# Fitting a nanobody to a helix and strand edge of a PepSY domain

A surface that mixes small hydrophobic patches with charged side chains poses a chemical problem: a binder must cover the nonpolar atoms without stripping water from charges that it cannot pair. This site, on a PepSY domain-containing protein from Paenibacillus, presents that mixture along a helix, with a loop and a strand edge beside it. The structures and binding effects described here may be plausible, but all are computed rather than measured.

Target sequence: MEKQAKISKEKSNALALEQVKGTVNQTELEDENGAIVYSVEITNNKKEVTEVKVDAVTGKIVKVEKADASDSDSNQAEDTETADE

Starting nanobody: QVQLVESGGGLVQPGGSLRLSCAASGSISMTISSGWYRQAPGKQRELVAHINVVDSTNYADSVKGRFTISRDNAKNTVYLQMNSLKPEDTAVYYCNEEYMDYNSRTGTWTLGDDSWGQGTQVTVSS

Modelled complex:
């Protein structure tokens, strides 16, 4: 991946905290469909966890997603394992 | 702690220009964003202009094309250039900055308290 991040991890935390109030627990640089994003995990005062995805080149907020909804599917099965014919 | 001091307000004729300054001093935390708000008598305080850490700006519809927010990080100063002023721009203008704090014990960043200036009066009248 040769795209260079233009904003720092600290700036991505600032941009995410502007969007979602709380404490930043973790920030990771990710490749998301060919775009470089920071995934900023924020926990609010109600212990709710939100992920804020910040474009690492532009600083735009790409996505805001509540993390606990995605964690509820711990048994995700594959759609097709084998087809009987 | 951070102290914000506004300057540059005053009386100006319709169609005139003013430049407001907001100088930050004291113990500087990591800034998240800076903005200008205004409050006319009997009205709620409203956002005028906002700038974030990557210089992305946002303006109230009523001032778009006439006002420009900018920042000089070397001087810790935020500006509001106000052109084509109208009587409805009459208000007390406040600068605001939001900060984040690092907790070295936990290794985490937290949204900190924001700071407000005391305000500067802008009056547009013939």
């Amino acid at each position: 991946m040769e795209k260079q991040a233009k904003i720092s991890k600290e700036k991505s935390n600032a941009l995410a905290l502007e969007q979602v109030k709380g404490t930043v627990n973790q920030t990771e640089l990710e490749d998301e469909n060919g775009a470089i994003v920071y995934s900023v995990e924020i926990t609010n005062n109600k212990k709710e966890v939100t992920e804020v995805k910040v474009d690492a080149v532009t600083g735009k907020i790409v996505k805001v997603e509540k993390a606990d909804a995605s964690d509820s599917d711990s048994n995700q099965a594959e759609d097709t394992e084998t087809a009987d014919e | 702690q951070v102290q914000l001091v506004e300057s540059g307000g005053g009386l100006v004729q319709p169609g005139g220009s003013l430049r407001l300054s907001c100088a930050a001093s004291g113990s500087i935390s990591m800034t998240i964003s800076s903005g200008w708000y205004r409050q006319a008598p009997g009205k709620q305080r409203e956002l005028v202009a906002h700038i974030n850490v990557v210089d992305s700006t946002n303006y109230a519809d009523s001032v778009k094309g006439r006002f420009t927010i900018s920042r000089d990080n070397a001087k810790n100063t935020v500006y509001l250039q106000m052109n084509s002023l109208k009587p409805e721009d009459t208000a007390v203008y406040y600068c605001n900055e939001e900060y984040m704090d690092y907790n070295s014990r936990t290794g985490t960043w937290t949204l900190g308290d924001d700071s407000w200036g005391q305000g500067t009066q802008v009056t547009v009248s013939s």

Residues are numbered sequentially along each chain, not by an antibody convention. The nanobody's first two binding loops, CDR1 and CDR2, meet the target helix around Lys11, Ala14, Leu15 and Glu18, with binder His50 hydrogen-bonding to that glutamate. In CDR3, Met100 lies against the helix, while Trp109 and Leu111 form backbone hydrogen bonds with target Val24 and Gly22, respectively. Each mutant is built on the running best, initially this design, and compared with it.

## S33G and N52T

Binder Ser33 in CDR1 grazes target Glu18, and Asn52 in CDR2 rests against target Leu15. Changing them to glycine and threonine is predicted to impair binding severely. The mutant cannot be placed reliably on the target, so its contacts are unknown. Added backbone freedom or threonine's branching could be responsible.

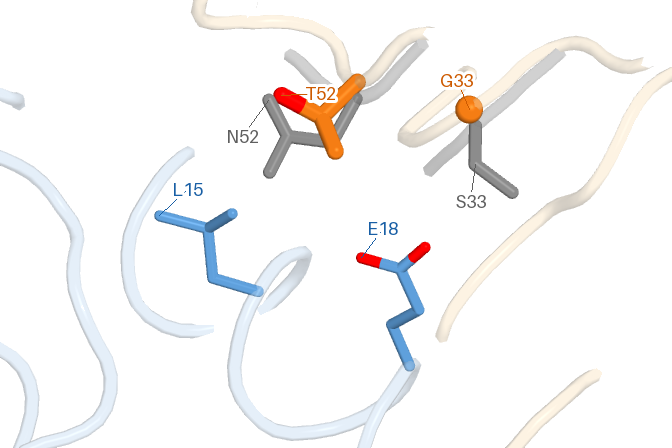
S33G and N52T are overlaid on the earlier pose, with old side chains in gray, new ones in orange, and target Leu15 and Glu18 in blue. These views use one predicted model apiece and draw its polar contacts as dashes; the text follows the consensus of the predictions, so the two can differ.

## N52D and V53R

This mutant puts charges at binder Asn52, beside target Leu15, and Val53, which nestles among target Lys11, Ala14 and Leu15. Predicted affinity decreases sharply, and no dependable binding geometry emerges. A long, positive arginine plausibly suits a small nonpolar patch next to lysine poorly, although the aspartate may contribute.

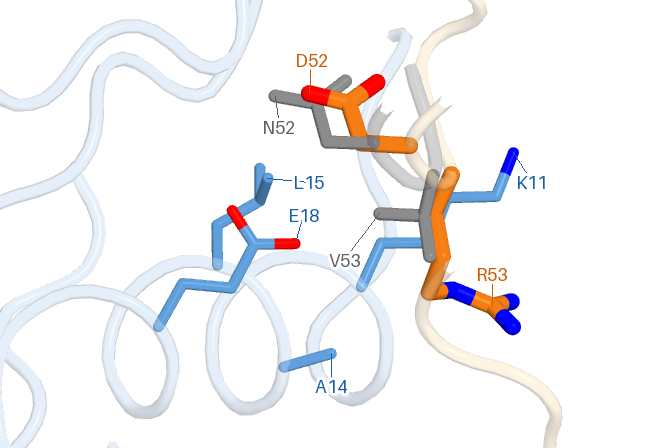
N52D and V53R are shown with target Lys11, Ala14, Leu15 and Glu18.

## M100W

Binder Met100 lies across target Asn13, Ala14 and Leu17. Tryptophan here is expected to reduce affinity greatly. The arrangement of the complex becomes uncertain, but a reasonable inference is that flexible methionine follows the helix surface in a way that a broad, rigid indole cannot.

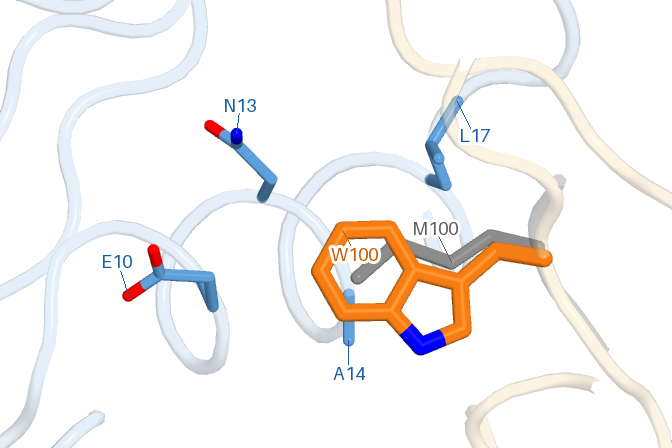
M100W is shown with target Glu10, Asn13, Ala14 and Leu17.

## N52D and V54A

Binder Asn52 and Val54 both lean on target Leu15. With aspartate and alanine in their places, the modelled interface deteriorates badly, leaving no trustworthy contacts to inspect. Adding a charge while trimming a nonpolar neighbour may leave the leucine poorly covered, but the two effects cannot be separated.

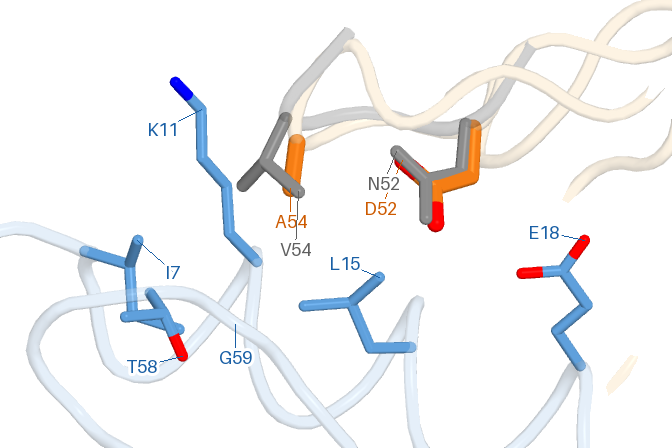
N52D and V54A are overlaid on the earlier pose, with target residues including Lys11, Leu15 and Glu18.

## I32L and T108L

Leucine replaces both binder Ile32, which contacts target Ala14 and Glu18, and binder Thr108, which sits against target Thr23. The pair is predicted to be very harmful, and the nanobody's position is unresolved. Leucine and isoleucine share a size but branch differently, so shape at position 32 may matter, though either mutation could account for the loss.

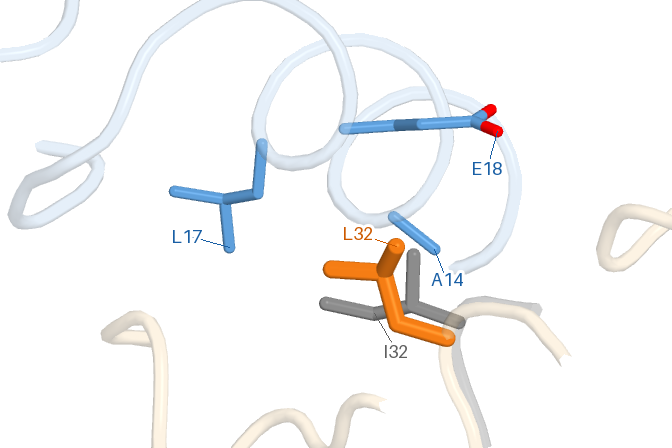
I32L is shown with target Ala14, Leu17 and Glu18.

## V53I and D113S

Binder Val53 touches target Lys11, Ala14 and Leu15, whereas Asp113 in CDR3 has no persistent partner on the target. Substituting isoleucine and serine is expected to reduce affinity substantially. No convincing complex results. The extra carbon might crowd the helix, or the aspartate might help shape CDR3. The starting design remains the running best.

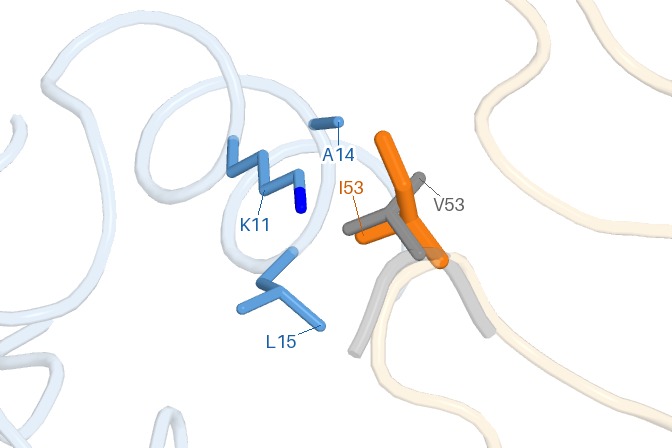
V53I is shown with target Lys11, Ala14 and Leu15.

## M30Y and T110S

Binder Met30 in CDR1 only brushes target Glu10, and Thr110 in CDR3 hydrogen-bonds to target Thr23. With tyrosine and serine at these positions, predicted affinity increases, and this mutant becomes the running best.

Tyr30 now rests against Glu10, while Ser110 contacts Thr23 without the hydrogen bond. Elsewhere, binder Glu98 gains a salt bridge to target Lys21. The broad ring may cover the helix better than methionine, although this mutant alone cannot apportion the credit.

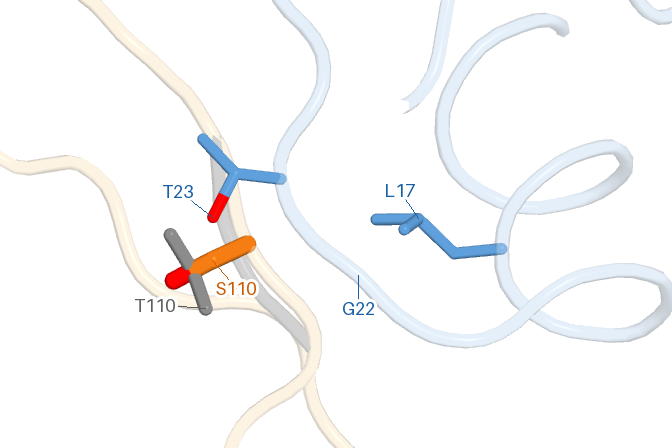
T110S is shown with target Leu17, Gly22 and Thr23.

## S33R

Arginine replaces binder Ser33, at the fringe of target Glu18. Predicted affinity is essentially unchanged, and serine stays. Arg33 lies against Glu18 and forms a salt bridge with it, but binder His50 loses its hydrogen bond to that glutamate, and binder Glu98 loses its bridge to target Lys21. The attractive new pairing seems to be offset by the interactions it displaces.

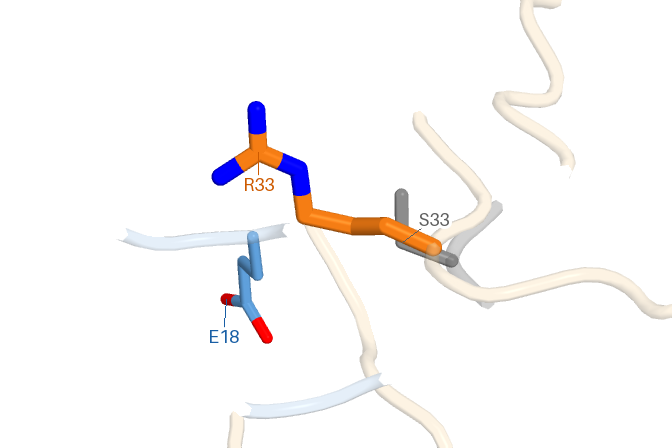
S33R is shown with target Glu18.

## D113P

Binder Asp113, which makes no lasting target contact, becomes proline. The mutation is predicted to be harmless but offers no advantage, so it is not kept. Proline also stays clear of the target. This tolerance suggests that V53I is the likelier source of trouble in the earlier pairing with D113S, though serine itself is not tested alone.

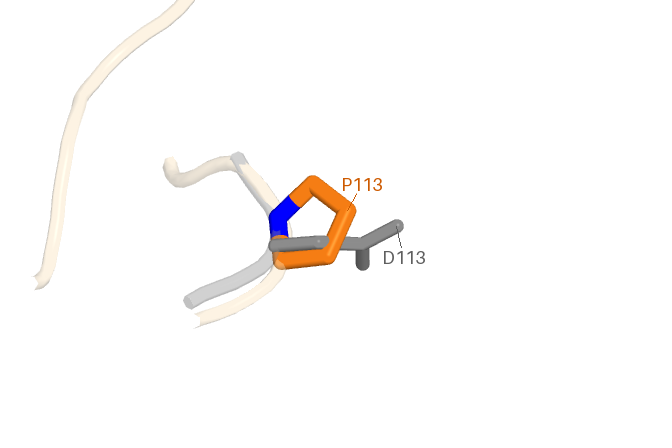
D113P is shown with the earlier binder overlaid on the mutant's pose and no target residue close enough to draw.

## S33G

Binder Ser33, in slight contact with target Glu18, now becomes glycine on its own. This is predicted to impair binding, and the running best stands. Gly33 still skims Glu18, but binder Glu98 now sits close to that target carboxylate. Repulsion between the negative charges, perhaps permitted by the missing side chain, is a plausible cause.

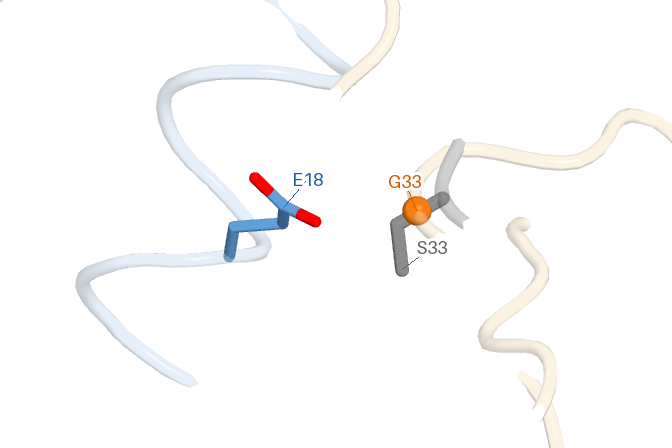
S33G is shown with target Glu18.

## T108I

Binder Thr108 lies against target Thr23, and isoleucine preserves its branching while removing its hydroxyl. The modelled interface is about as good as before, so threonine is retained. Ile108 makes only glancing contact with target Thr23 and Val24, suggesting that extra nonpolar surface finds little to cover here.

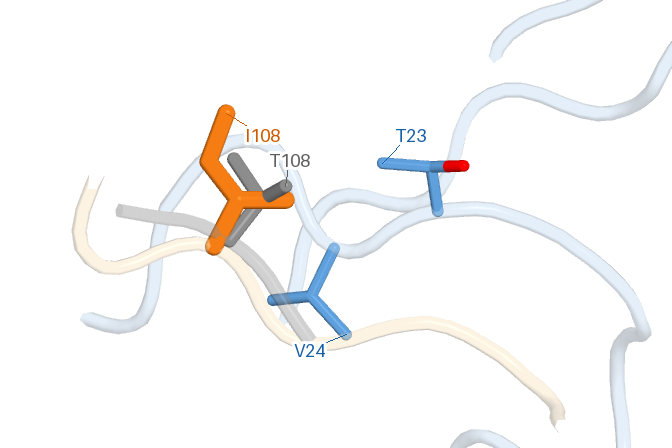
T108I is shown with target Thr23 and Val24.

## E98K

This mutation reverses the charge of binder Glu98, the salt-bridge partner of target Lys21. It is expected to enhance affinity and is carried forward.

Lys98 only just reaches target Glu18, while binder Ser33 gains a hydrogen bond to that residue. Replacing a negative charge with a positive one near Glu18 probably outweighs the lost bridge, a reading consistent with S33G. A charged residue has to be judged against all its neighbours, including those it does not pair with.

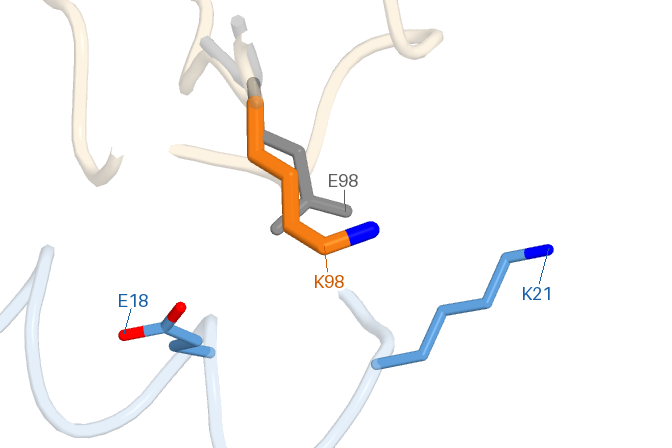
E98K is shown with target Glu18 and Lys21.

## L111T

Binder Leu111 contacts target Leu17 and Lys21, and its backbone hydrogen-bonds to that of target Gly22. With threonine here, the modelled interface improves, giving a new running best.

Thr111 gives up Leu17 but keeps the other contacts and adds a hydrogen bond to the Gly22 backbone. Binder Ser110 also gains a hydrogen bond to target Thr23. A short side chain bearing a hydroxyl appears to suit this exposed stretch of backbone better than a larger hydrocarbon does.

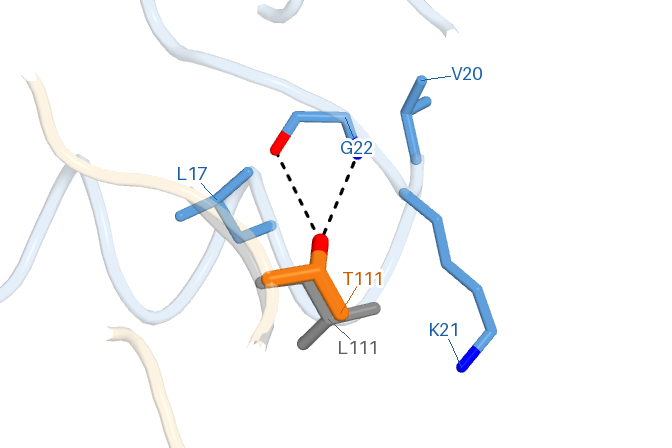
L111T is shown with target Leu17, Val20, Lys21 and Gly22.

## M100H and T111A

Binder Met100 now spans target Glu10, Asn13, Ala14 and Leu17, while binder Thr111 engages target Lys21 and Gly22. Introducing histidine and alanine is predicted to be strongly harmful, and no reliable placement is found. Alanine lacks threonine's hydroxyl, and histidine, like tryptophan earlier, puts a rigid ring in place of a flexible chain. Either or both could explain the result.

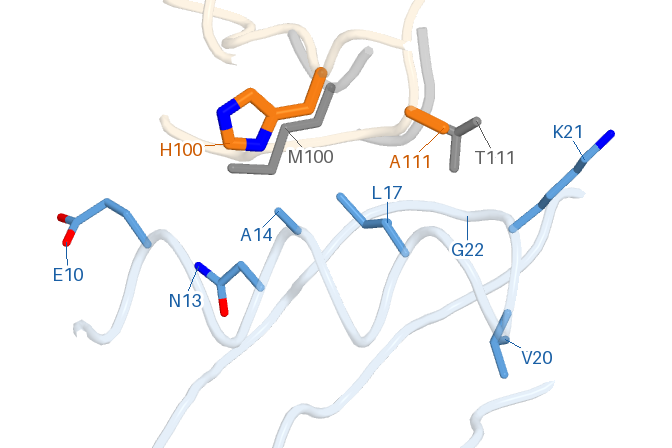
M100H and T111A are shown with target residues including Asn13, Ala14, Leu17, Lys21 and Gly22.

## Y30F

Phenylalanine removes the hydroxyl from binder Tyr30, which by now touches target Glu10 and Ala14. Predicted affinity holds steady, and tyrosine stays. Phe30 keeps both partners, although binder Val53 loses contact with Ala14. The ring therefore seems to do the work at position 30, with little need for the hydroxyl.

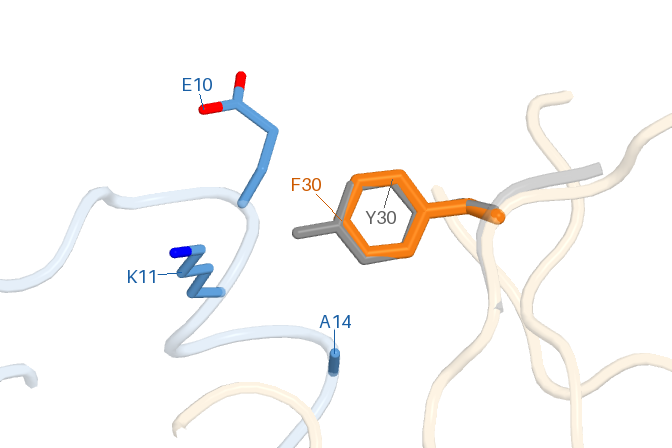
Y30F is shown with target Glu10, Lys11 and Ala14.

## S110T

Binder Ser110, which lies against target Thr23 and hydrogen-bonds to it, reverts to threonine. The change is predicted to be neutral and is not adopted. Thr110 preserves the hydrogen bond, so either hydroxyl apparently serves. This points to M30Y as the likelier source of the earlier joint gain, although the surrounding sequence has since changed.

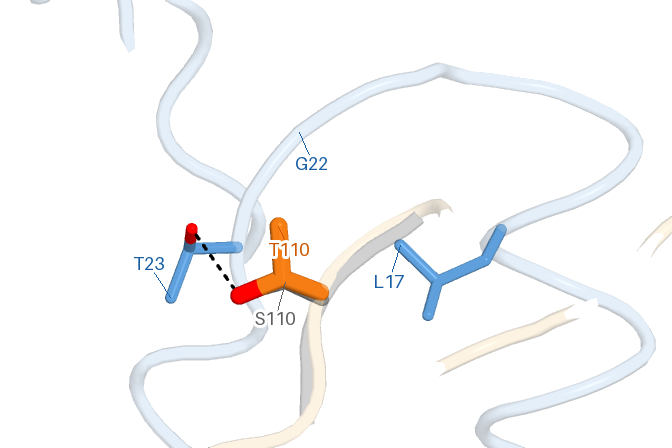
S110T is shown with target Leu17, Gly22 and Thr23.

## N52D and T111K

Aspartate replaces binder Asn52, beside target Leu15, and lysine replaces binder Thr111, which touches target Lys21 and hydrogen-bonds to Gly22. Predicted affinity decreases, and neither mutation is kept.

Asp52 still meets Leu15, and Lys111 retains the Lys21 contact and the backbone pairing. However, threonine's additional bond to Gly22 disappears, as does the bond from binder Ser110 to target Thr23. These losses, along with placing lysine beside lysine, may explain the decline, but a cost from Asp52 cannot be excluded.

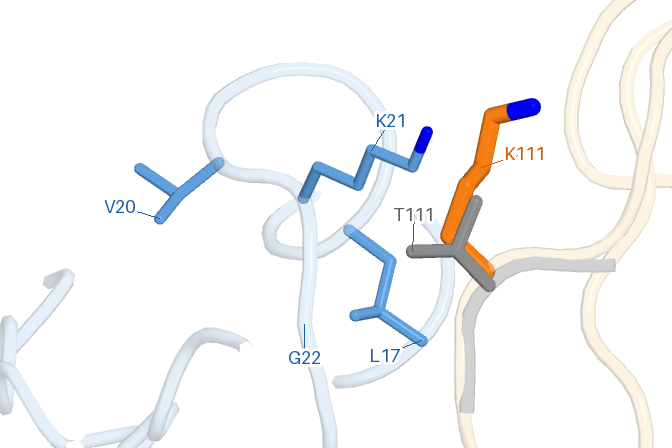
T111K is shown with target Leu17, Val20, Lys21 and Gly22.

## The resulting design and what the target favors

The overall best design carries M30Y, E98K, T110S and L111T. It is predicted to bind far better than the starting nanobody, and its interface is modelled with confidence.

Final nanobody: QVQLVESGGGLVQPGGSLRLSCAASGSISYTISSGWYRQAPGKQRELVAHINVVDSTNYADSVKGRFTISRDNAKNTVYLQMNSLKPEDTAVYYCNEKYMDYNSRTGTWSTGDDSWGQGTQVTVSS

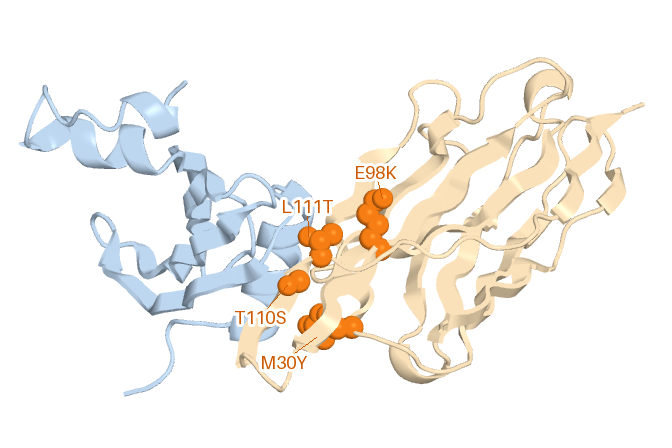
The final complex is shown with the target in pale blue, the binder in pale orange, and side chains that differ from the start as orange spheres.

Along the target helix, the predictions favor an aromatic ring at binder position 30, flexible methionine at 100, and retention of Ile32, Asn52, Val53 and Val54 around target Ala14 and Leu15. Rings at 100 look best avoided. Extra bulk at 53 and charge at 52 also look risky, although the evidence at 32 and 52 to 54 comes entirely from paired mutations.

Around target Glu18, the models favor hydrogen-bond donors, binder Ser33 and His50, with lysine rather than glutamate at 98. Glycine at 33 is predicted to be harmful, and arginine there brings no net gain.

At the target's loop and strand edge, the preferred design keeps backbone pairing through binder residues 109 and 111, with serine or threonine at 110 and threonine at 111. Positions 108 and 113 tolerate the single substitutions tried. Overall, the predictions favor a close fit over the helix, small hydroxyl-bearing side chains beside the strand, and no negative charge near target Glu18.